# A nanobody on a putative quinol monooxygenase: reasoning through the interface

This site asks one binder to solve two chemical problems at once. Part of it is the exposed edge of a strand, with free backbone groups and arginine side chains that call for hydrogen bonds and negative charge. Beside it lie helices with a greasy leucine and proline, and acidic residues that call for positive charge. A good binder has to match each patch without spoiling its neighbour.

The target is a putative quinol monooxygenase from Rhodococcus, and the chain used may be one domain of it: MTVTTLARYEVDAESLQGVLDALLVAARLTRAEAGNLYFHAYVTDNDSIVLLEGWESQASLDEHRRTDHFQDVILGEIAPRLVSRAVETLHPAFEGEFS

The binder is a nanobody, a single antibody domain that reaches its target mainly through three loops, CDR1 to CDR3. The starting design is: QVQLVESGGGSAQPGGSLRLSCAVSGSITSIEAAGWFRQAPGKQRELVARIYGSKDKPNYADSVKGRFTISRDNGWNTVYLQSNSLKPEDSAVYYCNVDADYDSDDYDRMYWGQGTQVTVSS

Co-folded model of the target and the binder:
Amino acid sequence: MTVTTLARYEVDAESLQGVLDALLVAARLTRAEAGNLYFHAYVTDNDSIVLLEGWESQASLDEHRRTDHFQDVILGEIAPRLVSRAVETLHPAFEGEFS
Amino acid sequence: QVQLVESGGGSAQPGGSLRLSCAVSGSITSIEAAGWFRQAPGKQRELVARIYGSKDKPNYADSVKGRFTISRDNGWNTVYLQSNSLKPEDSAVYYCNVDADYDSDDYDRMYWGQGTQVTVSS
Repeated sequence: MTVTTLARYEVDAESLQGVLDALLVAARLTRAEAGNLYFHAYVTDNDSIVLLEGWESQASLDEHRRTDHFQDVILGEIAPRLVSRAVETLHPAFEGEFS
Repeated sequence: QVQLVESGGGSAQPGGSLRLSCAVSGSITSIEAAGWFRQAPGKQRELVARIYGSKDKPNYADSVKGRFTISRDNGWNTVYLQSNSLKPEDSAVYYCNVDADYDSDDYDRMYWGQGTQVTVSS
């Protein structure tokens, strides 16, 4: 069963570009993972970063969290530069018809 | 809910030592990273020391390398900062920070303590 996640990173304005630079590296590596369906990154009008991710299964998402680019880039480089980090799991609003 | 309580701050002489502790309580599936940040008056909050990832990789600010050591107990109930060879420049409010592996019911991943003051006399 596919898993969809929404992440929100809050970051001080002076850190935004540095975080985006590191995130681009992480995004390229994440999109290359066999279980990744998509990885979309957005910046809001208030300079928050939003990530929308699709995964083939919970096992694929669990494997993603064990990768070097998650451990070293997301946890090691990006997270210490954030003011806050939130993640939630999303479910299709229209099961079976538009999934 | 996750709560972080810092202790061990206070006053020290140059060259002295303090051991900061961060008690972590609440419902967490697991912790992915924990560390210490500090903020001096008029300055931005800066990383001091952090343990992250499945291999407990350490990360230290250049200004504290060789003087400060971060550690934790099994189970992430307490995170420690052993602060040796203290300098006046180390004076700041020290904040504990935890990045939790998320619980399905919890949005926030980052938790911060209230801070503990470290003052090193000049």

Residues are numbered sequentially along each chain. In the starting model, CDR2 sits over the target's helical patch: Lys57 forms a salt bridge with target Asp72, and Tyr52 lies against target Gln71, Leu75 and Gly76. CDR3 runs along the target strand from Thr89 back to Leu82, with backbone hydrogen bonds to Arg85 and Val87. All structures here, and the direction of every change in binding, are computed predictions that no experiment has confirmed.

Each trial changes the parent, meaning the best design so far.

## Asp99Gly

What happens to binding in the Asp99Gly variant? It likely goes down, and by a lot, so the parent stays as it is. Asp99 is in CDR3, where it only grazes target Ala79. With glycine the model no longer settles on a reliable placement, so there are no new contacts to read. Because so little contact was there to lose, the cause may be glycine's flexibility, which could loosen the loop.

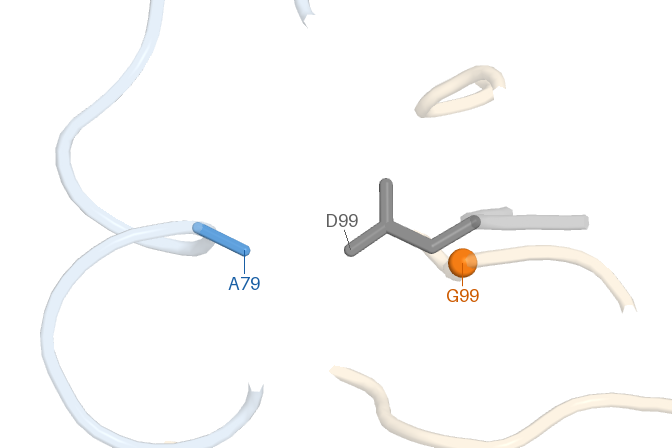
Close-up of Asp99Gly beside target Ala79, with the old side chain in gray, the new one in orange and the target in blue. In every panel, a dashed line is a polar contact in that particular model; the text goes by what most predictions agree on, which may be fewer bonds.

## Lys57Ile

Does the Lys57Ile variant represent an improvement in binding to the target? No, the prediction is a large regression, and the parent is kept. Lys57, in CDR2, holds target Asp72 through a salt bridge. Isoleucine is uncharged and greasy, so it cannot replace that bond, and the variant has no dependable modelled pose. The likely reason is that an acidic target residue loses its positive partner.

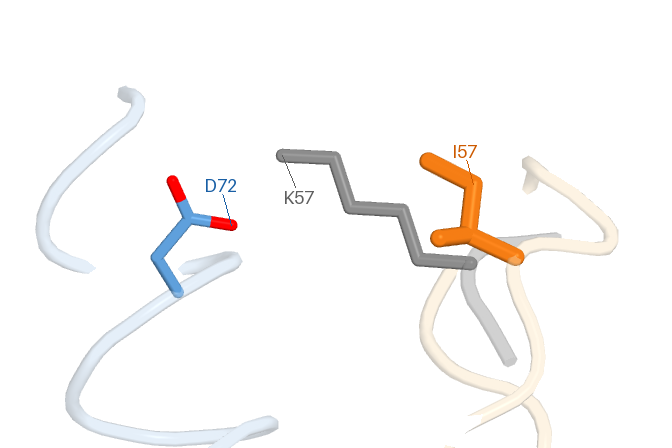
Close-up of Lys57Ile near target Asp72, with the variant laid onto the earlier design's pose.

## Asp99Asn

Does the binder bind the target better with Asp99Asn? Yes, it is predicted to bind better, and this variant becomes the new parent. The aspartate merely brushed target Ala79, whereas the asparagine makes a hydrogen bond to target Arg85. Further along CDR3, Met110 also gains a backbone-to-backbone hydrogen bond with Arg85. Asparagine is polar and similar in size to aspartate, so the gain probably comes from the new hydrogen bonding rather than from charge.

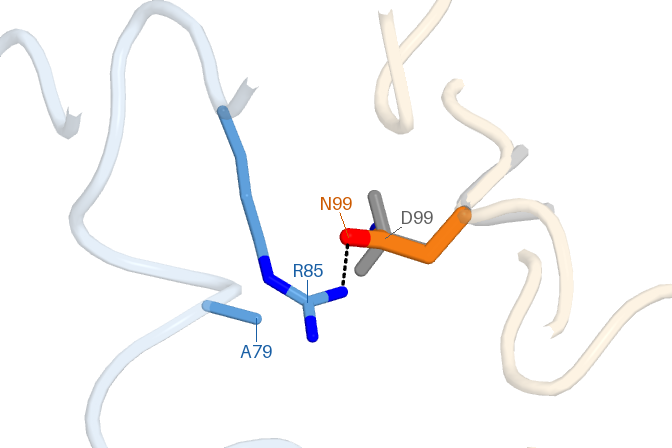
Close-up of Asp99Asn with target residues Ala79 and Arg85.

## Glu32Met

What happens to binding in the Glu32Met variant? It is expected to fall sharply, so the parent is unchanged. Glu32, in CDR1, rests against target Leu75. Methionine is greasy and might seem the better neighbour for a leucine, yet the model finds no trustworthy pose for it. The contacts do not explain this. The mutation also removes a negative charge, which may matter here.

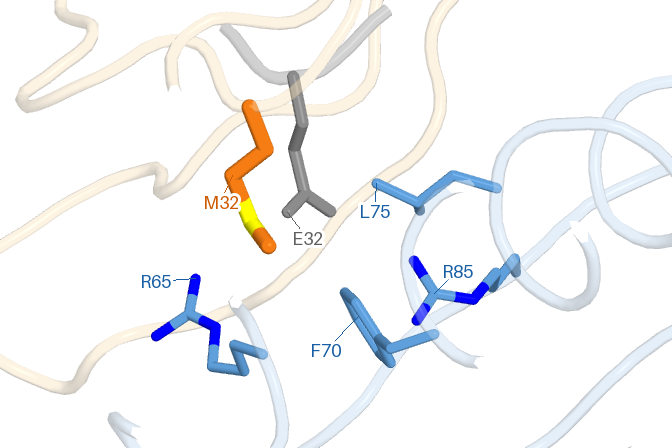
Close-up of Glu32Met with target residues Arg65, Phe70, Leu75 and Arg85.

## Asp108Glu

Does the Asp108Glu variant represent an improvement in binding to the target? No, it is a predicted regression, and the mutation is dropped. In the parent, Asp108 of CDR3 lightly touches target Arg85 and Ala86. The glutamate gains salt bridges with target Arg65 and Arg85, packing against Val87, and a backbone hydrogen bond with Val87. In exchange, neighbouring Tyr107 loses its own backbone hydrogen bond with Val87. The longer side chain may shift the loop along the strand, at a cost that the new salt bridges do not repay.

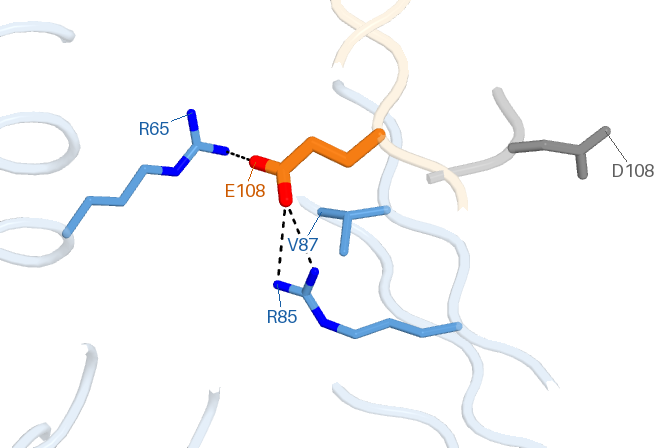
Close-up of Asp108Glu with target residues Arg65, Arg85 and Val87, the old binder laid onto the new pose.

## Tyr52Phe

Does the binder bind the target better with Tyr52Phe? No, it is predicted to be much worse, and the parent stands. Tyr52, in CDR2, lies against target Gln71, Leu75 and Gly76. Phenylalanine keeps the aromatic ring and loses only the hydroxyl, but the model can no longer place the binder with confidence. The polar hydroxyl therefore seems to matter, though no listed contact shows how.

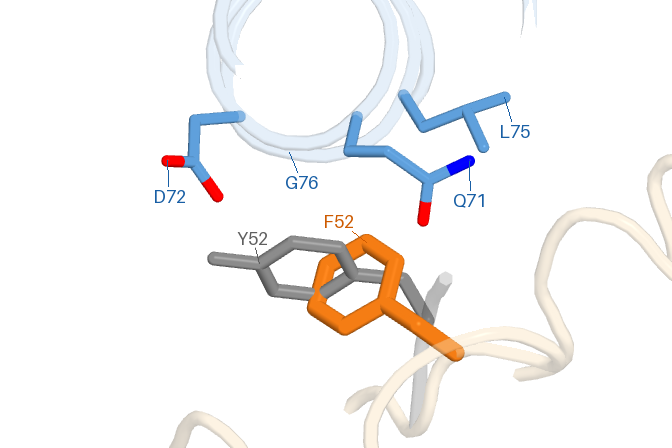
Close-up of Tyr52Phe with target residues Gln71, Asp72, Leu75 and Gly76, the variant laid onto the earlier design's pose.

## Tyr102Ile

What happens to binding in the Tyr102Ile variant? It likely goes up, and the variant becomes the new parent, now carrying both Asn99 and Ile102. Tyr102 is in CDR3. It touched target Arg65 and Thr89 in the starting model, but it has no steady target contact in the parent, and neither does the isoleucine. The one recorded gain is elsewhere: Ala33 of CDR1 now packs against target Leu75. That is a small contact, and it does not fully account for the improvement.

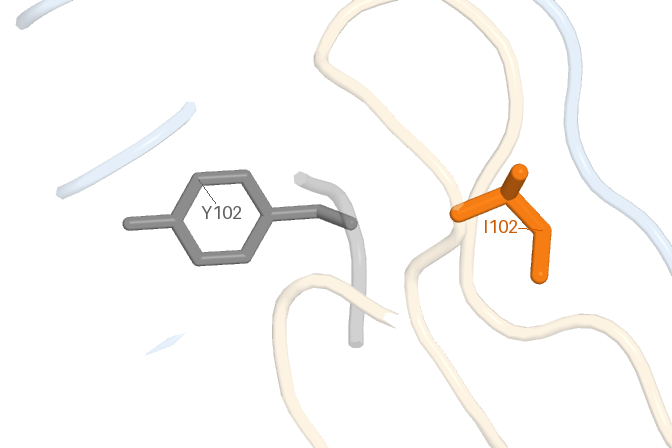
Close-up of Tyr102Ile, the old binder laid onto the new pose, with no target residue close enough to be drawn.

## Asp101Ser

Does the Asp101Ser variant represent an improvement in binding to the target? No, the model predicts a regression, and the parent is retained. Asp101, in CDR3, forms a salt bridge with target Arg65, while the serine scarcely reaches it. Tyr107 gains contact with target Glu88, but three other contacts disappear: Ala33 with Leu75, Asn99 with Arg85, and the backbone bond between Asp105 and Thr89. Serine is small and uncharged, so the lost charge pairing is a likely cause.

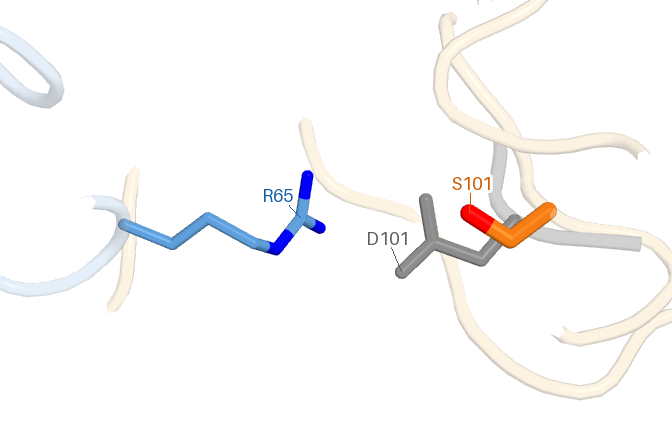
Close-up of Asp101Ser with target Arg65.

## Tyr107Asn

Does the binder bind the target better with Tyr107Asn? No, much worse by prediction, and the mutation is not carried forward. Tyr107 of CDR3 packs on target Arg65 and Val87 and shares a backbone hydrogen bond with Val87. Asparagine keeps only a hydrogen bond to Arg65. Ala33's contact with Leu75 and Asn99's bond to Arg85 go too. Asparagine is smaller and has no ring, so it probably cannot cover the surface that tyrosine covered.

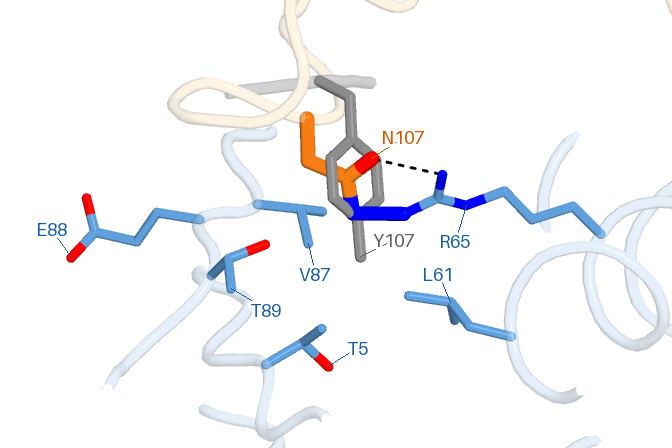
Close-up of Tyr107Asn with target residues Thr5, Leu61, Arg65, Val87, Glu88 and Thr89.

## Asp101Ile

What happens to binding in the Asp101Ile variant? A large drop is predicted, and the parent remains. The salt bridge from Asp101 to target Arg65 shrinks to a faint touch. Tyr107 loses its packing on Arg65 and its backbone bond with Val87, and Asp105 loses its backbone bond with Thr89. Tyr107's new contact with Glu88 and Asp108's new backbone bond with Val87 do not make up for this. A greasy side chain offers nothing to pair with the arginine's charge, which probably explains much of the loss.

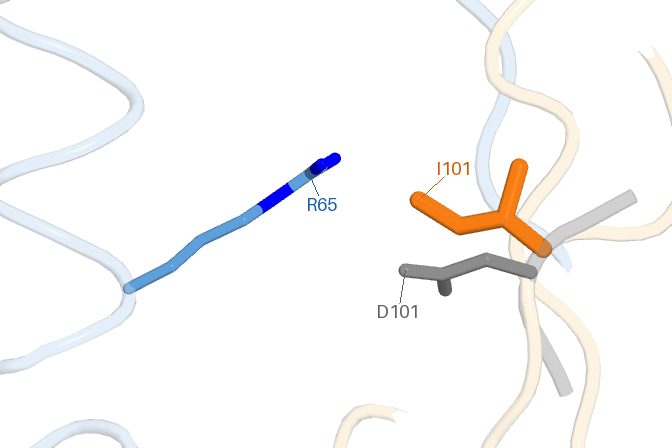
Close-up of Asp101Ile with target Arg65.

## Tyr52Phe in the current parent

Does the Tyr52Phe variant represent an improvement in binding to the target now that the parent has Asn99 and Ile102? No, a large regression is predicted again, and the parent does not change. Here Tyr52 packs on target Leu75 and Gly76, and its replacement again leaves no pose the model can stand behind. The only atom removed from the side chain's heavy frame is the hydroxyl oxygen, so the need for it appears to hold in both backgrounds.

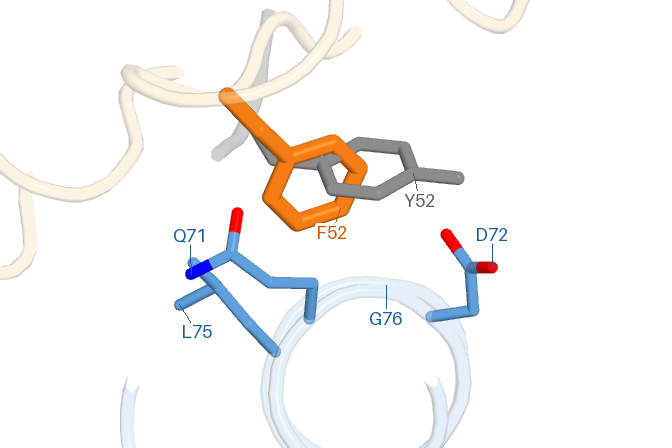
Close-up of Tyr52Phe in the current parent with target residues Gln71, Asp72, Leu75 and Gly76, the variant laid onto the earlier design's pose.

## Gly53Ser

Does the binder bind the target better with Gly53Ser? No, far worse according to the model, so the parent is kept. Gly53, in CDR2, comes close to target Gln71 and Leu75 with almost no contact. Serine is a small addition, yet the predicted pose becomes unreliable. Glycine has no side chain, so there may simply be no room here for one.

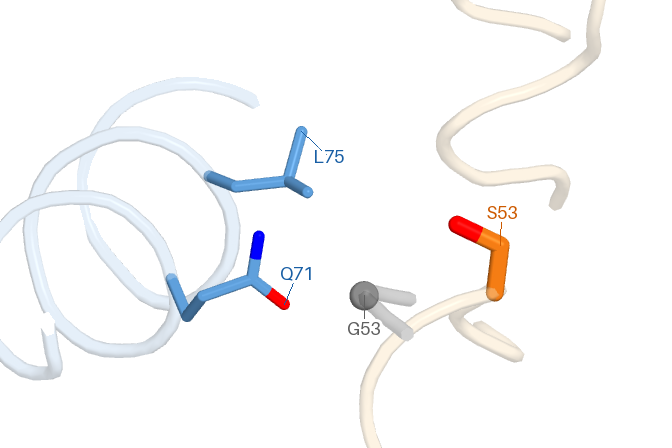
Close-up of Gly53Ser with target residues Gln71 and Leu75, the variant laid onto the earlier design's pose.

## Asp101Glu

What happens to binding in the Asp101Glu variant? It likely goes down by a wide margin, and the parent holds. Glutamate has the same negative charge as aspartate, but the salt bridge with target Arg65 is reduced to slight contact, and Ala33 no longer packs on Leu75. The glutamate side chain is longer, so length as well as charge seems to matter at this position.

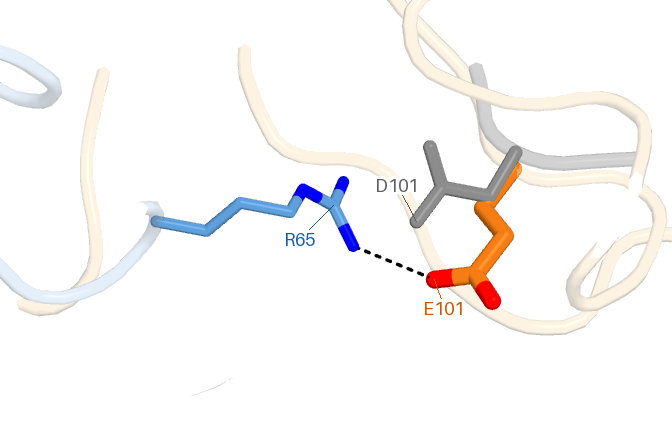
Close-up of Asp101Glu with target Arg65.

## Arg109Lys

Does the Arg109Lys variant represent an improvement in binding to the target? No, it is predicted to be a severe regression, and the mutation is set aside. Arg109, in CDR3, packs on target Ala86 in the parent. Lysine is also positively charged, but the model gives it no convincing pose. Since the charge is the same, the arginine's larger head group is probably what counts.

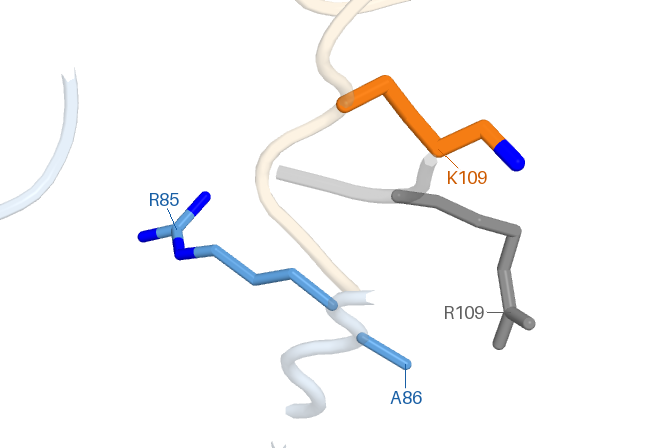
Close-up of Arg109Lys with target residues Arg85 and Ala86.

## Asp105Asn

Does the binder bind the target better with Asp105Asn? No, about the same by prediction, so the parent stays in place. Asp105 of CDR3 shares a backbone hydrogen bond with target Thr89 and also packs on it. Asparagine keeps the backbone bond and adds a hydrogen bond to Thr89. The backbone link survives, and the negative charge appears to contribute little here.

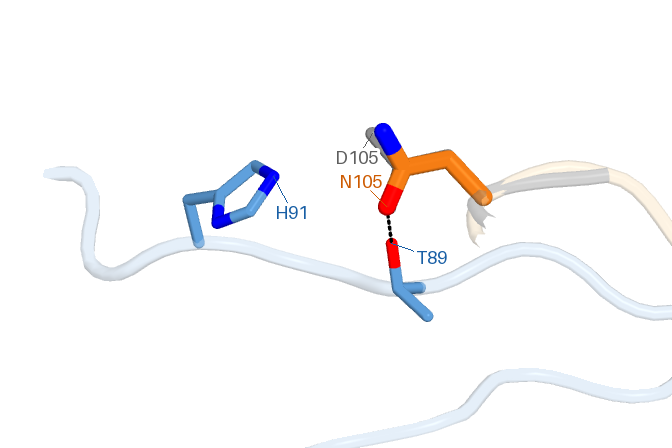
Close-up of Asp105Asn with target residues Thr89 and His91.

## Gly53Asn

What happens to binding in the Gly53Asn variant? A steep fall is predicted, and the parent is unchanged. The glycine barely meets target Gln71 and Leu75, and with asparagine the model again loses its confident placement. Asparagine is larger than serine, so this fits the idea that a side chain of any size is unwelcome here.

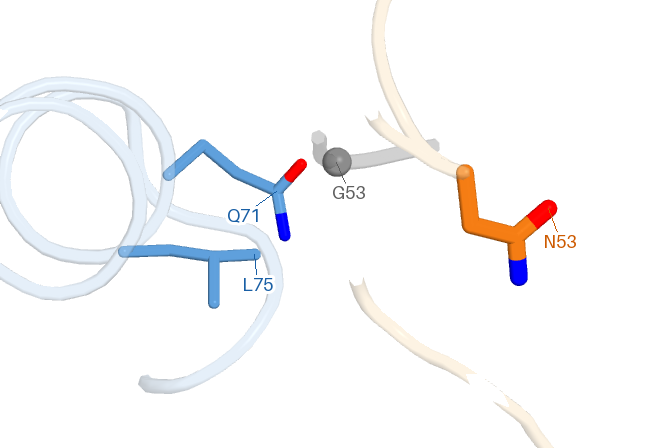
Close-up of Gly53Asn with target residues Gln71 and Leu75, the variant laid onto the earlier design's pose.

## Asn59Phe

Does the Asn59Phe variant represent an improvement in binding to the target? No, the predicted regression is large, and the parent is kept. Asn59, in CDR2, just reaches target Gly76. Phenylalanine is much bulkier and nonpolar, and no reliable pose results. Its size may be more than this close approach can take.

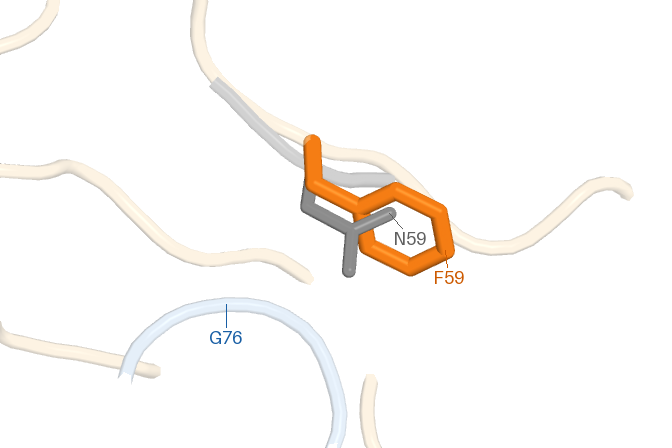
Close-up of Asn59Phe with target Gly76, the variant laid onto the earlier design's pose.

## Asp101Thr

Does the binder bind the target better with Asp101Thr? No, much worse in the prediction, and the parent stands. Threonine has no steady target contact, so the salt bridge with target Arg65 is gone, as is Asn99's hydrogen bond to Arg85. Leu47 gains packing on target Pro80 and Tyr107 on Glu88, without rescuing the result. Like serine and isoleucine, threonine has no charge to offer the arginine.

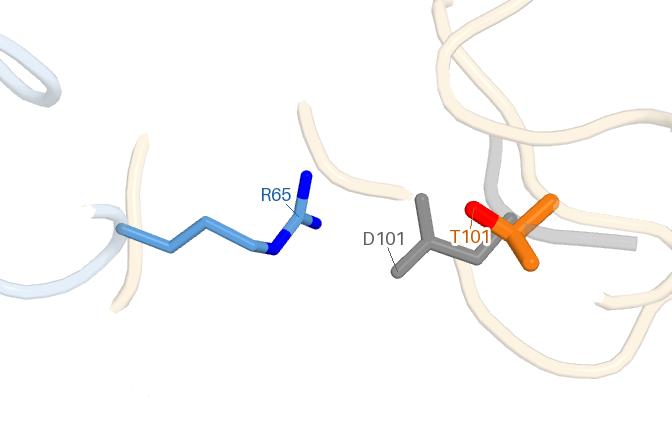
Close-up of Asp101Thr with target Arg65.

## The best design

The overall best is the parent carrying Asp99Asn and Tyr102Ile, predicted to bind far better than the starting design: QVQLVESGGGSAQPGGSLRLSCAVSGSITSIEAAGWFRQAPGKQRELVARIYGSKDKPNYADSVKGRFTISRDNGWNTVYLQSNSLKPEDSAVYYCNVNADIDSDDYDRMYWGQGTQVTVSS

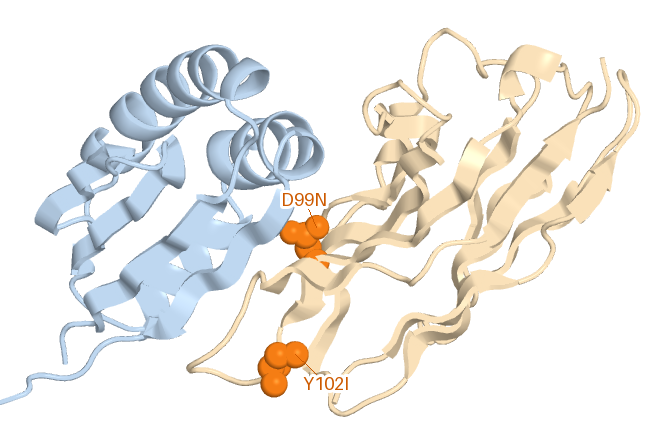
The whole final complex, target in pale blue and binder in pale orange, with the changed side chains Asn99 and Ile102 as orange spheres.

## What this target wants from a binder

The predictions favor a binder that answers the target's arginines with well-placed polar and acidic groups. At position 101, that means aspartate: serine, threonine and isoleucine lack the charge, and glutamate has the charge but not the fit for Arg65. At 99, asparagine's hydrogen bond to Arg85 is favored over aspartate or glycine. At 108, aspartate pairs with Arg65 and Arg85 in the final model, and the longer glutamate is disfavored, at least in the earlier parent where it was tried.

Along the strand, the predictions favor keeping Tyr107 for its packing on Arg65 and Val87, and Arg109 rather than lysine beside Ala86. Position 105 tolerates aspartate or asparagine, provided the backbone bond to Thr89 remains. Isoleucine is preferred to tyrosine at 102, for reasons the contacts leave open.

Over the helical patch, the predictions favor a positive lysine at 57 for Asp72, a tyrosine with its hydroxyl at 52 against Leu75 and Gly76, and glutamate at 32, although the reason for that last one is unclear. What to avoid is added bulk where CDR2 runs close: any side chain at Gly53, judging by the two tried, or a large aromatic at 59. The broader lesson is to match charge, length and size together, because on this surface a substitute that matches only one of them is usually predicted to fail.